A Minibinder Against ZBED8-like 3, Edit by Edit

The target is ZBED8-like 3 from the lobster Homarus americanus.

Target sequence: MKSIEAKAMISYLADIFGKLNALNKELQGEQKTLMDCKTKMFGFISKLGFLKAHVLRNNLSHFPHLSKCVPSQNVLQIISENLSNLHDDLSDRFFDLKQINFPSWVAQPFLFTWENNDCLAKMESD

Starting binder: SAKEFLEELEEAYEKIDTPEAEEAADLVEVAIDYVEDAGDDLSWILRFQMKQVFAALEEDNEEVEEVFEKFRNQ

In silico complex, binder last:
């Protein structure tokens, strides 16, 4: 039934929006350092790979709304590809942040944005 | 905008008198709440997720399908 598949995809959308919103709240807190943002962002990117593997095994425990559905294999394949695409997009967008090696004494506040994150420009004064 | 699309989608589902459509409308409202909570900070990534999710969807209901087509043709 098309309505059942649409509900499952909308459930996934609500779940992924929730995960992205939670990540954003972790990145936008006061006293966040560039190291904190690196740790949180790449932890989330790694989790996307983990989530894809779970979806491919029909393990929806990490998707509160989607887990209440019975998604078809077609729906699960679309979701797994979307998680892979999100993983790749974030990895590419935050590549410069990944390359930064933080000395333990670096603790300056860092203002995170989703759109264009030039982390090397933030570190030029050091 | 992502919020305007989701509002149209919720309204279309609310017109359908089935338990599945009611549940879908409730889930669309959850997504609207996240878009509102995100403000402009997440706009591009949320739109990207919507584009990927709704590109493969079809619905039997004509009003809902019209909303999907409107989004796909942006």
């Amino acid at each position: 039934m098309k309505s059942i598949e649409a509900k499952a995809m909308i459930s996934y959308l609500a779940d992924i929006f929730g995960k992205l919103n939670a990540l954003n709240k972790e990145l936008q807190g006061e006293q966040k350092t560039l190291m904190d943002c690196k740790t949180k962002m790449f932890g989330f990117i790694s989790k996307l790979g983990f989530l894809k593997a779970h979806v491919l095994r029909n393990n929806l425990s990490h998707f509160p709304h989607l887990s209440k559905c019975v998604p078809s294999q077609n729906v699960l394949q679309i979701i797994s590809e979307n998680l892979s695409n999100l993983h790749d997009d974030l990895s590419d967008r935050f590549f410069d942040l990944k390359q930064i090696n933080f000395p333990s004494w670096v603790a300056q506040p860092f203002l995170f944005t989703w759109e264009n994150n030039d982390c090397l420009a933030k570190m030029e004064s050091d | 905008s992502a919020k305007e699309f989701l509002e149209e989608l919720e309204e279309a589902y609310e017109k359908i008198d089935t338990p599945e459509a009611e549940e879908a409308a409730d889930l669309v409202e959850v997504a609207i709440d996240y878009v509102e909570d995100a403000g402009d900070d997440l706009s591009w990534i949320l739109r990207f997720q919507m584009k990927q999710v709704f590109a493969a969807l079809e619905e039997d209901n004509e009003e809902v399908e019209e909303v999907f087509e409107k989004f796909r043709n942006q």

All structures and outcomes here are computed, not measured: the effect of each sequence change is inferred from how a structure prediction model scores the interface.

The first mutant carries L6F+F54Y+E59A. In the starting design, L6 on binder helix 1 only grazes the target's F17, F54 on helix 3 packs against the target's L13, and E59, in the loop after helix 3, hydrogen-bonds to the target's S3 and rests on S3 and A6. The mutant ranks far worse than the starting design, which stays the running best. F6 now packs on the target's L13 and F17, but Y54 and A59 have no steady partner. Lost contacts at those two positions may contribute, though the three edits can't be separated.

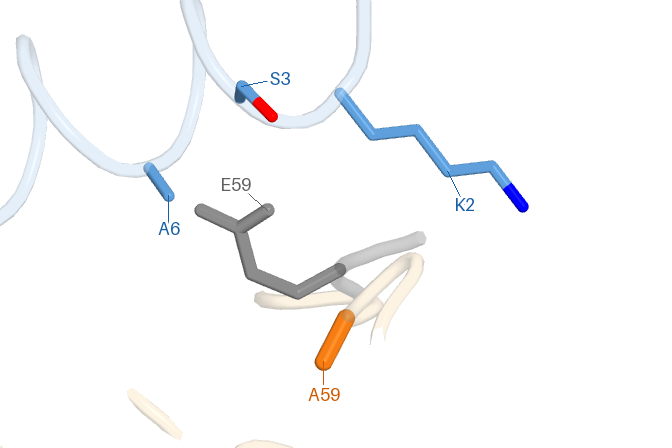
Close-up of E59A, with the old side chain in gray, the new one in orange and the target's K2, S3 and A6 in blue. Here and below, any dashes link polar atoms that lie close in one sampled model; the text counts only contacts that most of the models share.

Next comes a single edit, D60A, at the binder's C-terminal loop. D60 is an acid that forms a salt bridge with the target's K2. Removing its charge is predicted to destabilize the complex strongly, so D60 stays. A60 barely reaches K2, and the neighboring binder residues suffer too: E58 loses its own salt bridge with K2, and E59 its hydrogen bond to the target's S3. The likely reason is that alanine has no negative charge to offer a lysine.

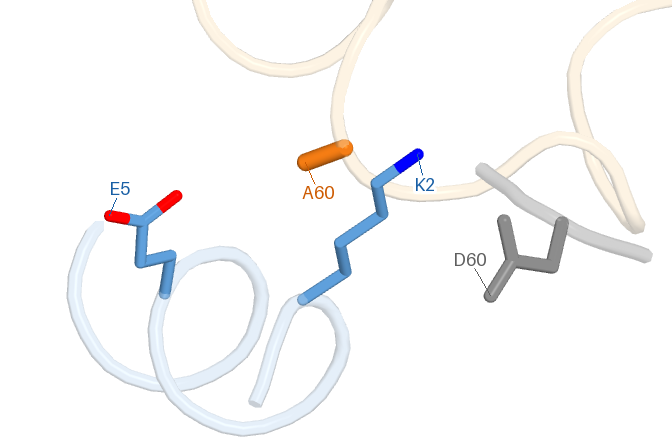
Close-up of D60A, with the old binder laid onto the new pose and the target's K2 and E5 drawn.

The third mutant combines V35T+D37F+L46T. On binder helix 2, V35 packs on the target's F17 and D37 pairs with the target's K25; on helix 3, L46 packs on the target's F17 and L20. Predicted affinity is far lower, and none of the three edits is kept. T35 and T46 still touch F17, but T46 no longer reaches L20. F37 gives up the charge pairing, packs on the target's N21 and makes a hydrogen bond to N24 through its backbone. One plausible factor is that threonine is smaller and more polar than the leucine it replaces at 46, but this mutant can't isolate it.

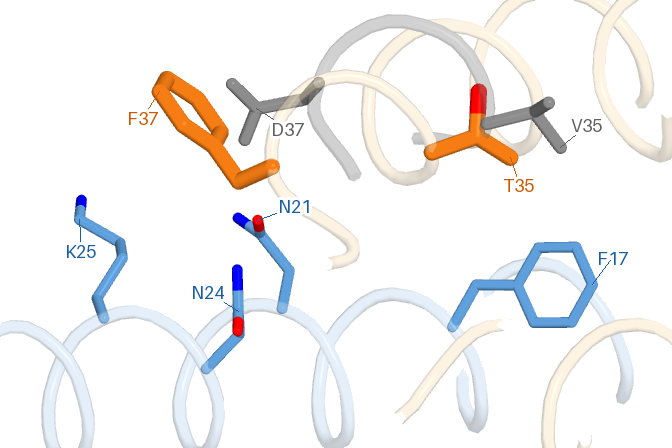
Close-up of D37F and V35T, with the target's F17, N21, N24 and K25.

Y34N+D37A+A38Q works around the end of binder helix 2. Y34 packs on the target's F17, G18 and N21, D37 pairs with the target's K25, and A38 just brushes N21. This mutant ranks worse, and the starting design remains the running best. The new side chains do find polar partners: N34 hydrogen-bonds to the backbone of the target's A14, and Q38 to that of F17. Those gains evidently don't compensate in the prediction, perhaps because asparagine covers less greasy surface than tyrosine.

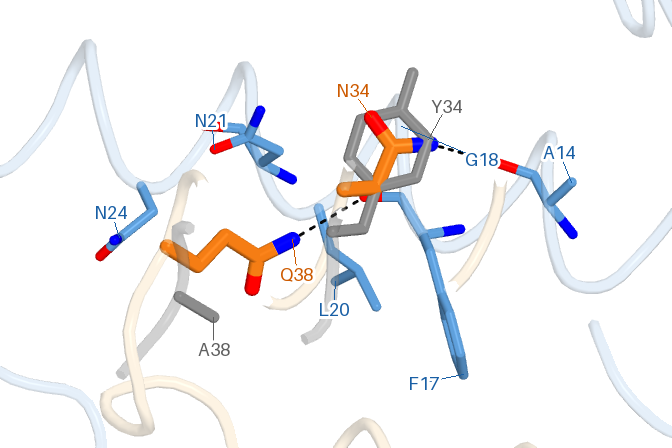
Close-up of Y34N and A38Q, with the target's A14, F17, G18, L20, N21 and N24.

The fifth mutant returns to binder E59 with E59S alone. As before, the glutamate being replaced hydrogen-bonds to the target's S3 and packs on S3 and A6. The edit is predicted to leave binding about as strong as it was, and it isn't carried forward. S59 makes no steady contact with the target, and the salt bridge between binder D60 and the target's K2 also drops out of the model. The contacts therefore don't explain the level result; they suggest only that what E59 touches matters less than it appears to.

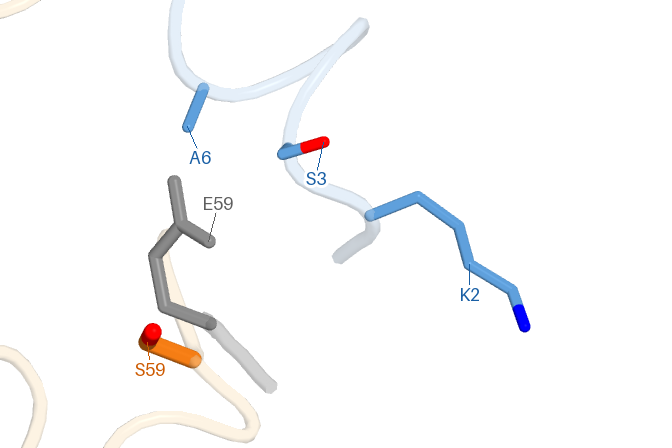
Close-up of E59S, with the target's K2, S3 and A6.

V53F swaps a small greasy side chain on binder helix 3 for a large aromatic one. V53 sits against the target's M9, Y12 and L13. The mutant is predicted to weaken binding severely, so valine stays. F53 touches the same three target residues, which means the loss isn't one of missing partners at this position. Elsewhere, binder Q52 lets go of the target's N82 and D60 loses its salt bridge with K2. A likely reading is that the phenyl ring is too bulky for a space that valine already fills.

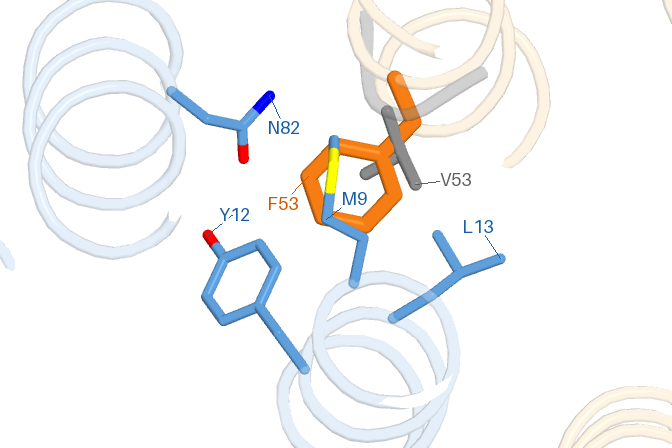
Close-up of V53F, with the target's M9, Y12, L13 and N82.

A24V adds a little bulk on binder helix 2, where A24 barely reaches the target's I10. This mutant ranks better than the starting design and becomes the running best, so V24 is carried forward. The valine packs on the target's K7, probably against the greasy part of that long side chain. On helix 3, binder W44 now packs on the target's L90 and F48 on N85. The acidic loop pays for it in the model, as E59 loses its contacts with S3 and A6, and D60 its salt bridge with K2. Even so, the balance is predicted to be favorable.

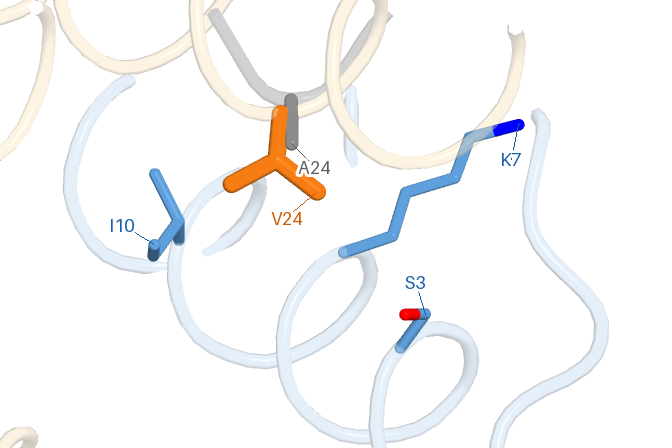
Close-up of A24V, with the target's S3, K7 and I10.

On top of V24, the next mutant tries L27W+A38H+Q49F. Binder L27 packs on the target's S11 and H65, A38 barely meets N21, and Q49 on helix 3 hydrogen-bonds to the target's Y12 and N82 while packing on I16 and L86. The set is predicted to destabilize the complex badly, and the running best is unchanged. The model doesn't settle on a dependable placement for any of the three new side chains, so there are no contacts to reason from. Two of the edits bring in large rings, and phenylalanine can't replace glutamine's side-chain hydrogen bonds, but the blame can't be divided.

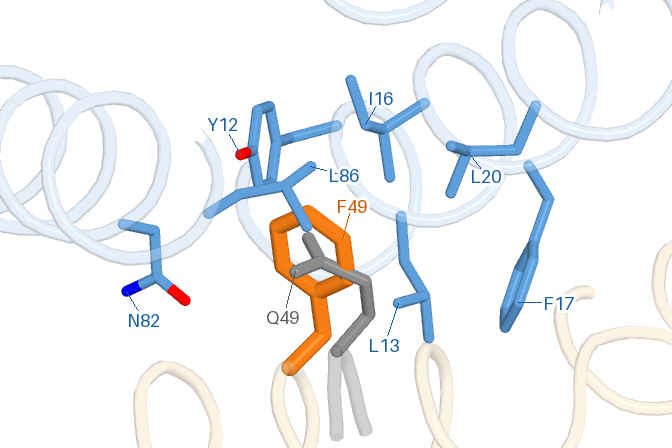
Close-up of Q49F, with the target's Y12, L13, I16, F17, L20, N82 and L86.

E23Q+A38G+E59R alters charge at two places. Binder E23 forms a salt bridge with the target's K7, A38 lies lightly against N21, and E59 is only loosely near K2, S3 and A6. The mutant ranks far worse and is set aside. Q23 keeps a hydrogen bond to K7 but not the charge pairing, G38 still makes only slight contact, and R59 finds no steady partner. The chemistry fits the direction of the result, since the edits remove negative charge near the target's K7 and put positive charge near its K2. Which edit costs most is unknown.

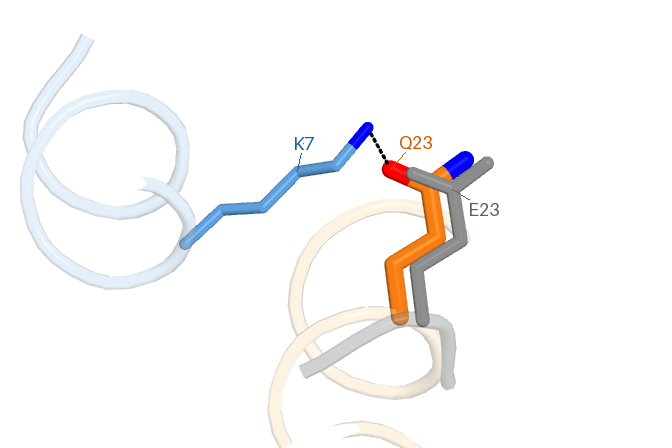
Close-up of E23Q, with the target's K7.

A31L+A56H+L57V changes three packing positions. A31 on binder helix 2 touches the target's F17, A56 on helix 3 touches I78, and L57 just after it packs on A6 and M9. Predicted affinity is higher, and all three edits join V24 in the new running best. L31 now packs on the target's L13 and A14 as well as F17, while H56 and V57 keep the partners of the residues they replace. Binder E59 also recovers its hydrogen bond to S3. The wider greasy contact of L31 is a reasonable explanation, although the three edits were never tested apart.

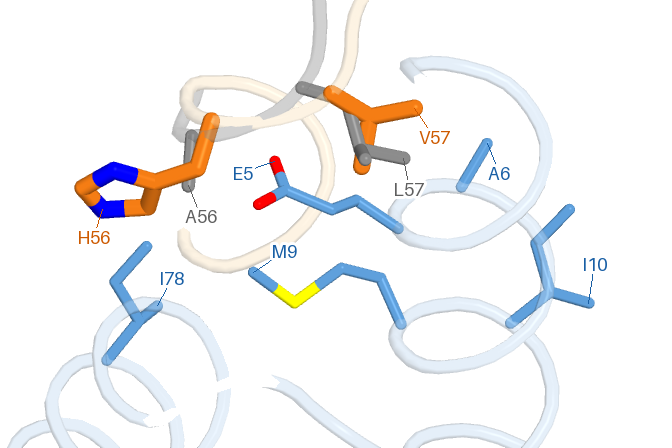
Close-up of L57V and A56H, with the target's E5, A6, M9, I10 and I78.

L31F takes the newly placed leucine, which packs on the target's L13, A14 and F17, and makes it aromatic. The mutant is predicted to weaken binding greatly, so L31 remains. F31 keeps all three partners, but the surroundings shift: binder Y13 loses the target's I10, L46 loses L20 and M50 loses F17. A rigid ring probably fits this site less well than leucine's branched chain, and its neighbors seem to pay for it.

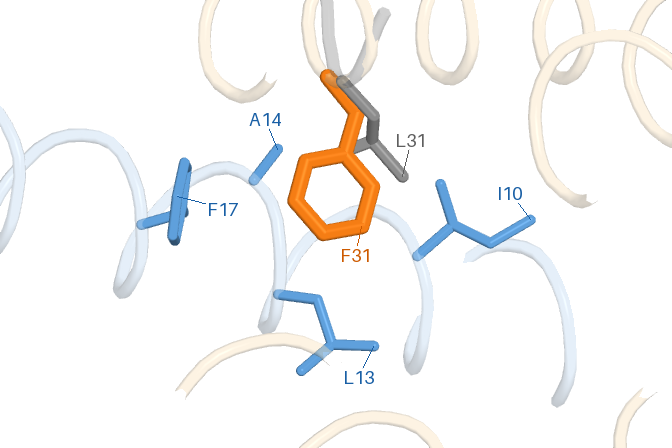
Close-up of L31F, with the target's I10, L13, A14 and F17.

V30A+Y34Q+Q52S trims three binder side chains. V30 barely meets the target's A14, Y34 packs on F17, G18 and N21, and Q52 hydrogen-bonds to N82 and packs on N85. The trio ranks worse, and the running best stands. A30 touches nothing steadily. Q34 hydrogen-bonds to the backbone of the target's A14 and packs on A14 and F17, but leaves G18. S52 keeps the hydrogen bond to N82 without the packing on N85. Overall, less side-chain bulk meets the target, which may be the cause, but no single edit can be held responsible.

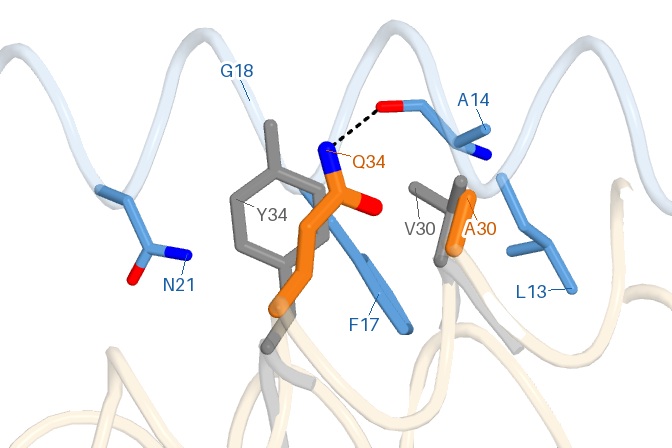
Close-up of Y34Q and V30A, with the target's L13, A14, F17, G18 and N21.

F48R replaces an aromatic residue on binder helix 3 that, in the running best, has no steady contact with the target. The swap is predicted to make next to no difference, and F48 is retained. R48 does find a partner, packing on the target's D89 and forming a salt bridge with it. A new charge pair would be expected to help, so the contacts don't explain the flat result. One possibility is that an exposed salt bridge adds little because both charges must give up water to form it.

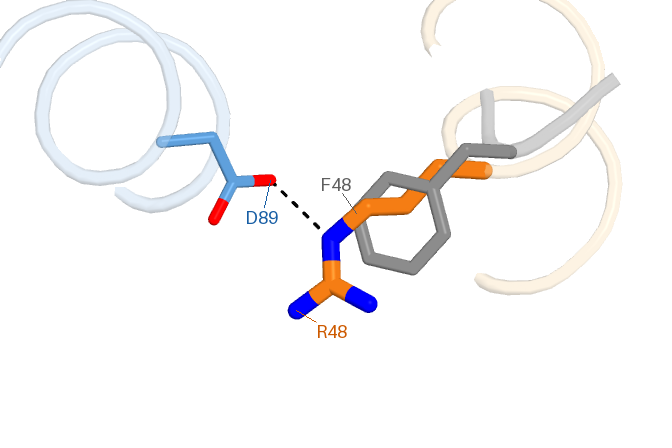
Close-up of F48R, with the target's D89.

L42Q changes a greasy residue near the start of binder helix 3 to a polar one. L42 packs on the target's L20 and N24. The mutant ranks level with the running best, and the leucine stays. Q42 gives up L20 but hydrogen-bonds to the target's N24 and Q28 and packs on W114. Polar contacts seem to make up for the lost greasy one, which is plausible at a spot with both kinds of neighbor.

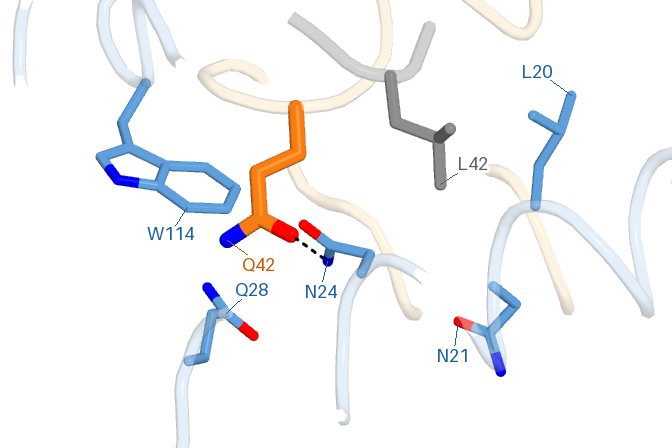
Close-up of L42Q, with the target's L20, N21, N24, Q28 and W114.

G39P+L42Q+V53I repeats that glutamine alongside two other edits. Binder G39 has no steady contact with the target, L42 packs on L20 and N24, and V53 packs on M9, Y12, L13 and N82. Predicted binding strength hardly moves, and nothing is carried forward. P39 now packs on the target's N24, Q42 hydrogen-bonds to the backbone of L20, and I53 keeps every partner valine had. Isoleucine is only slightly larger than valine, which may be why it seems to fit here.

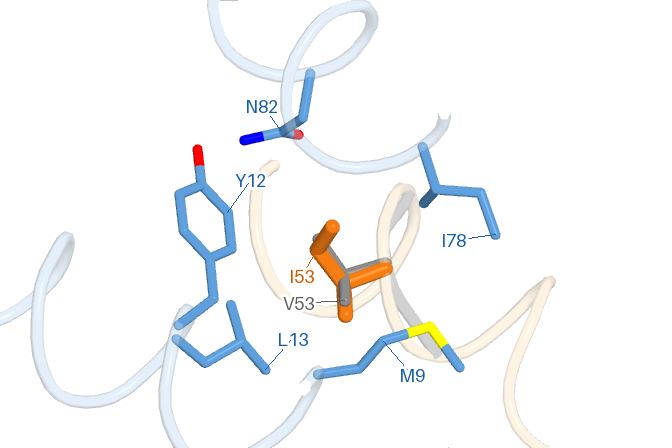
Close-up of V53I, with the target's M9, Y12, L13, I78 and N82.

L46A isolates a position on binder helix 3 where leucine packs on the target's F17 and L20. Shortening it is predicted to destabilize the complex, so L46 stays. A46 still touches F17 but no longer reaches L20. The simplest inference is that alanine is too small to fill the space between binder and target here.

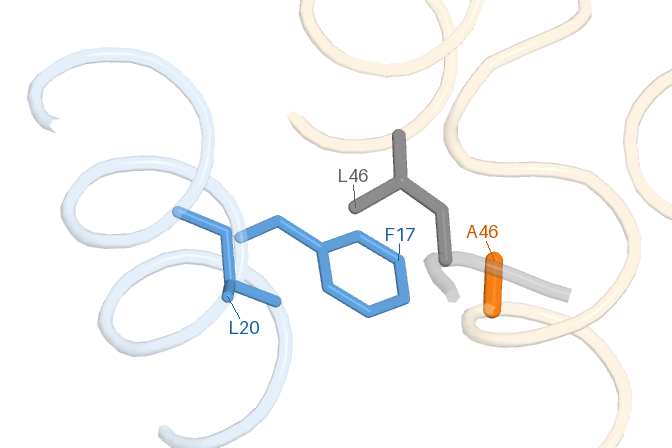
Close-up of L46A, with the target's F17 and L20.

Y13F+L31S+E58M touches three regions of the binder. Y13 on helix 1 packs on the target's I10, L31 on L13, A14 and F17, and E58 both packs on K2 and forms a salt bridge with it. This mutant ranks far worse, leaving the running best as it was. F13 keeps I10, S31 holds only F17, and M58 rests on K2 without the charge pairing. Small, polar serine is poorly suited to L31's greasy surroundings, and methionine can't pair with a lysine's charge; either could contribute.

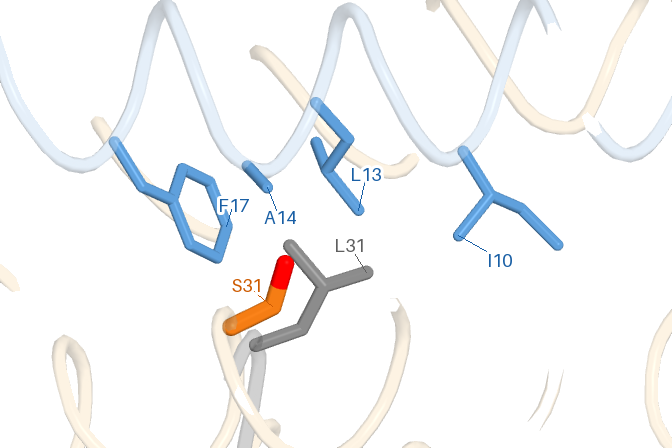
Close-up of L31S, with the target's I10, L13, A14 and F17.

L27A+Y34Q+L42Q makes three binder side chains smaller or more polar. L27 packs on the target's K7, S11 and H65, Y34 on F17, G18 and N21, and L42 on L20 and N24. Predicted affinity is about the same, and the running best keeps its original residues. A27 shifts to the target's I10, Q34 packs on A14 and F17 and hydrogen-bonds to N21, and Q42 hydrogen-bonds to N21 and N24. New polar contacts may offset the lost packing, but offsetting effects among the edits can't be ruled out.

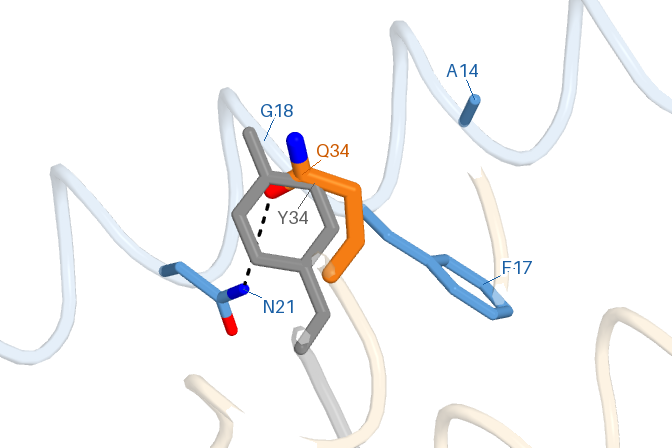
Close-up of Y34Q, with the target's A14, F17, G18 and N21.

L42Q+L46Q+V53I tests three positions on binder helix 3 together. L42 packs on the target's L20 and N24, L46 on F17 and L20, and V53 on M9, Y12, L13 and N82. The mutant ranks about even with the running best and isn't adopted. Q42 now makes only light contact, Q46 keeps F17 but loses L20, and I53 retains all of valine's partners. Glutamine has more bulk than alanine, which may be why it is easier to accommodate at 46, though its own effect is hidden within the group.

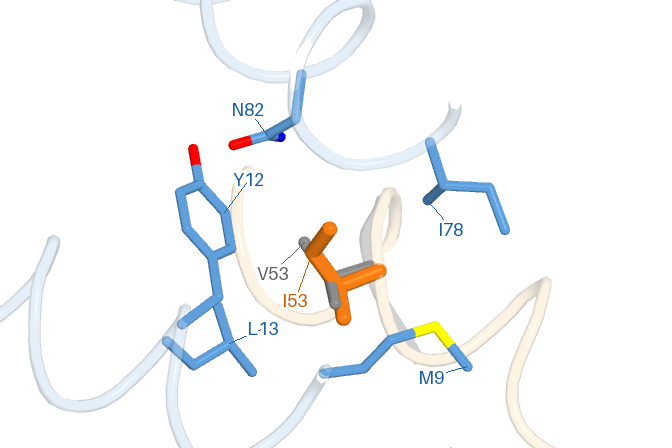
Close-up of V53I, with the target's M9, Y12, L13, I78 and N82.

The overall best is therefore the starting design plus A24V+A31L+A56H+L57V. It ranks far better than the start, with a confidently predicted interface.

Final binder: SAKEFLEELEEAYEKIDTPEAEEVADLVEVLIDYVEDAGDDLSWILRFQMKQVFAHVEEDNEEVEEVFEKFRNQ

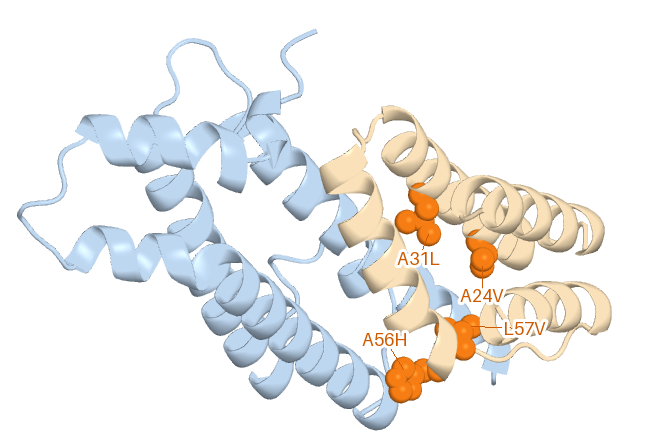
The whole final complex, with the target in pale blue, the binder in pale orange and the side chains that differ from the start as orange spheres.

What does this target want from a binder? The predictions favor a greasy center that fits closely. Binder position 31 faces the target's L13, A14 and F17 and favors leucine; phenylalanine alone does far worse, and serine appears only in a losing group. Position 46, against F17 and L20, favors leucine over alanine, while glutamine is tolerated in one combination. Position 53, near M9, Y12 and L13, suits valine, and isoleucine looks acceptable in two groups, but phenylalanine is strongly disfavored. Valine at 24, beside the target's K7, is a clear predicted gain.

At the edge, the target's K2 and K7 make acidic binder residues sensible. D60 has the strongest support, because D60A alone is far worse, even though its salt bridge comes and goes between models. The cases for E23 and E58 rest on grouped edits, and E59 can become serine at little predicted cost.

Some positions are more forgiving. Glutamine at 42 holds level every time, and arginine at 48 adds a salt bridge without a predicted benefit. Tyrosine at 34 is the safer choice, since its polar replacements rank worse in two groups and level in a third. The main things to avoid are extra rings in the packed center, cutting L46 down to alanine, and losing the acid at 60. A new contact is not, by itself, a sign of a better design.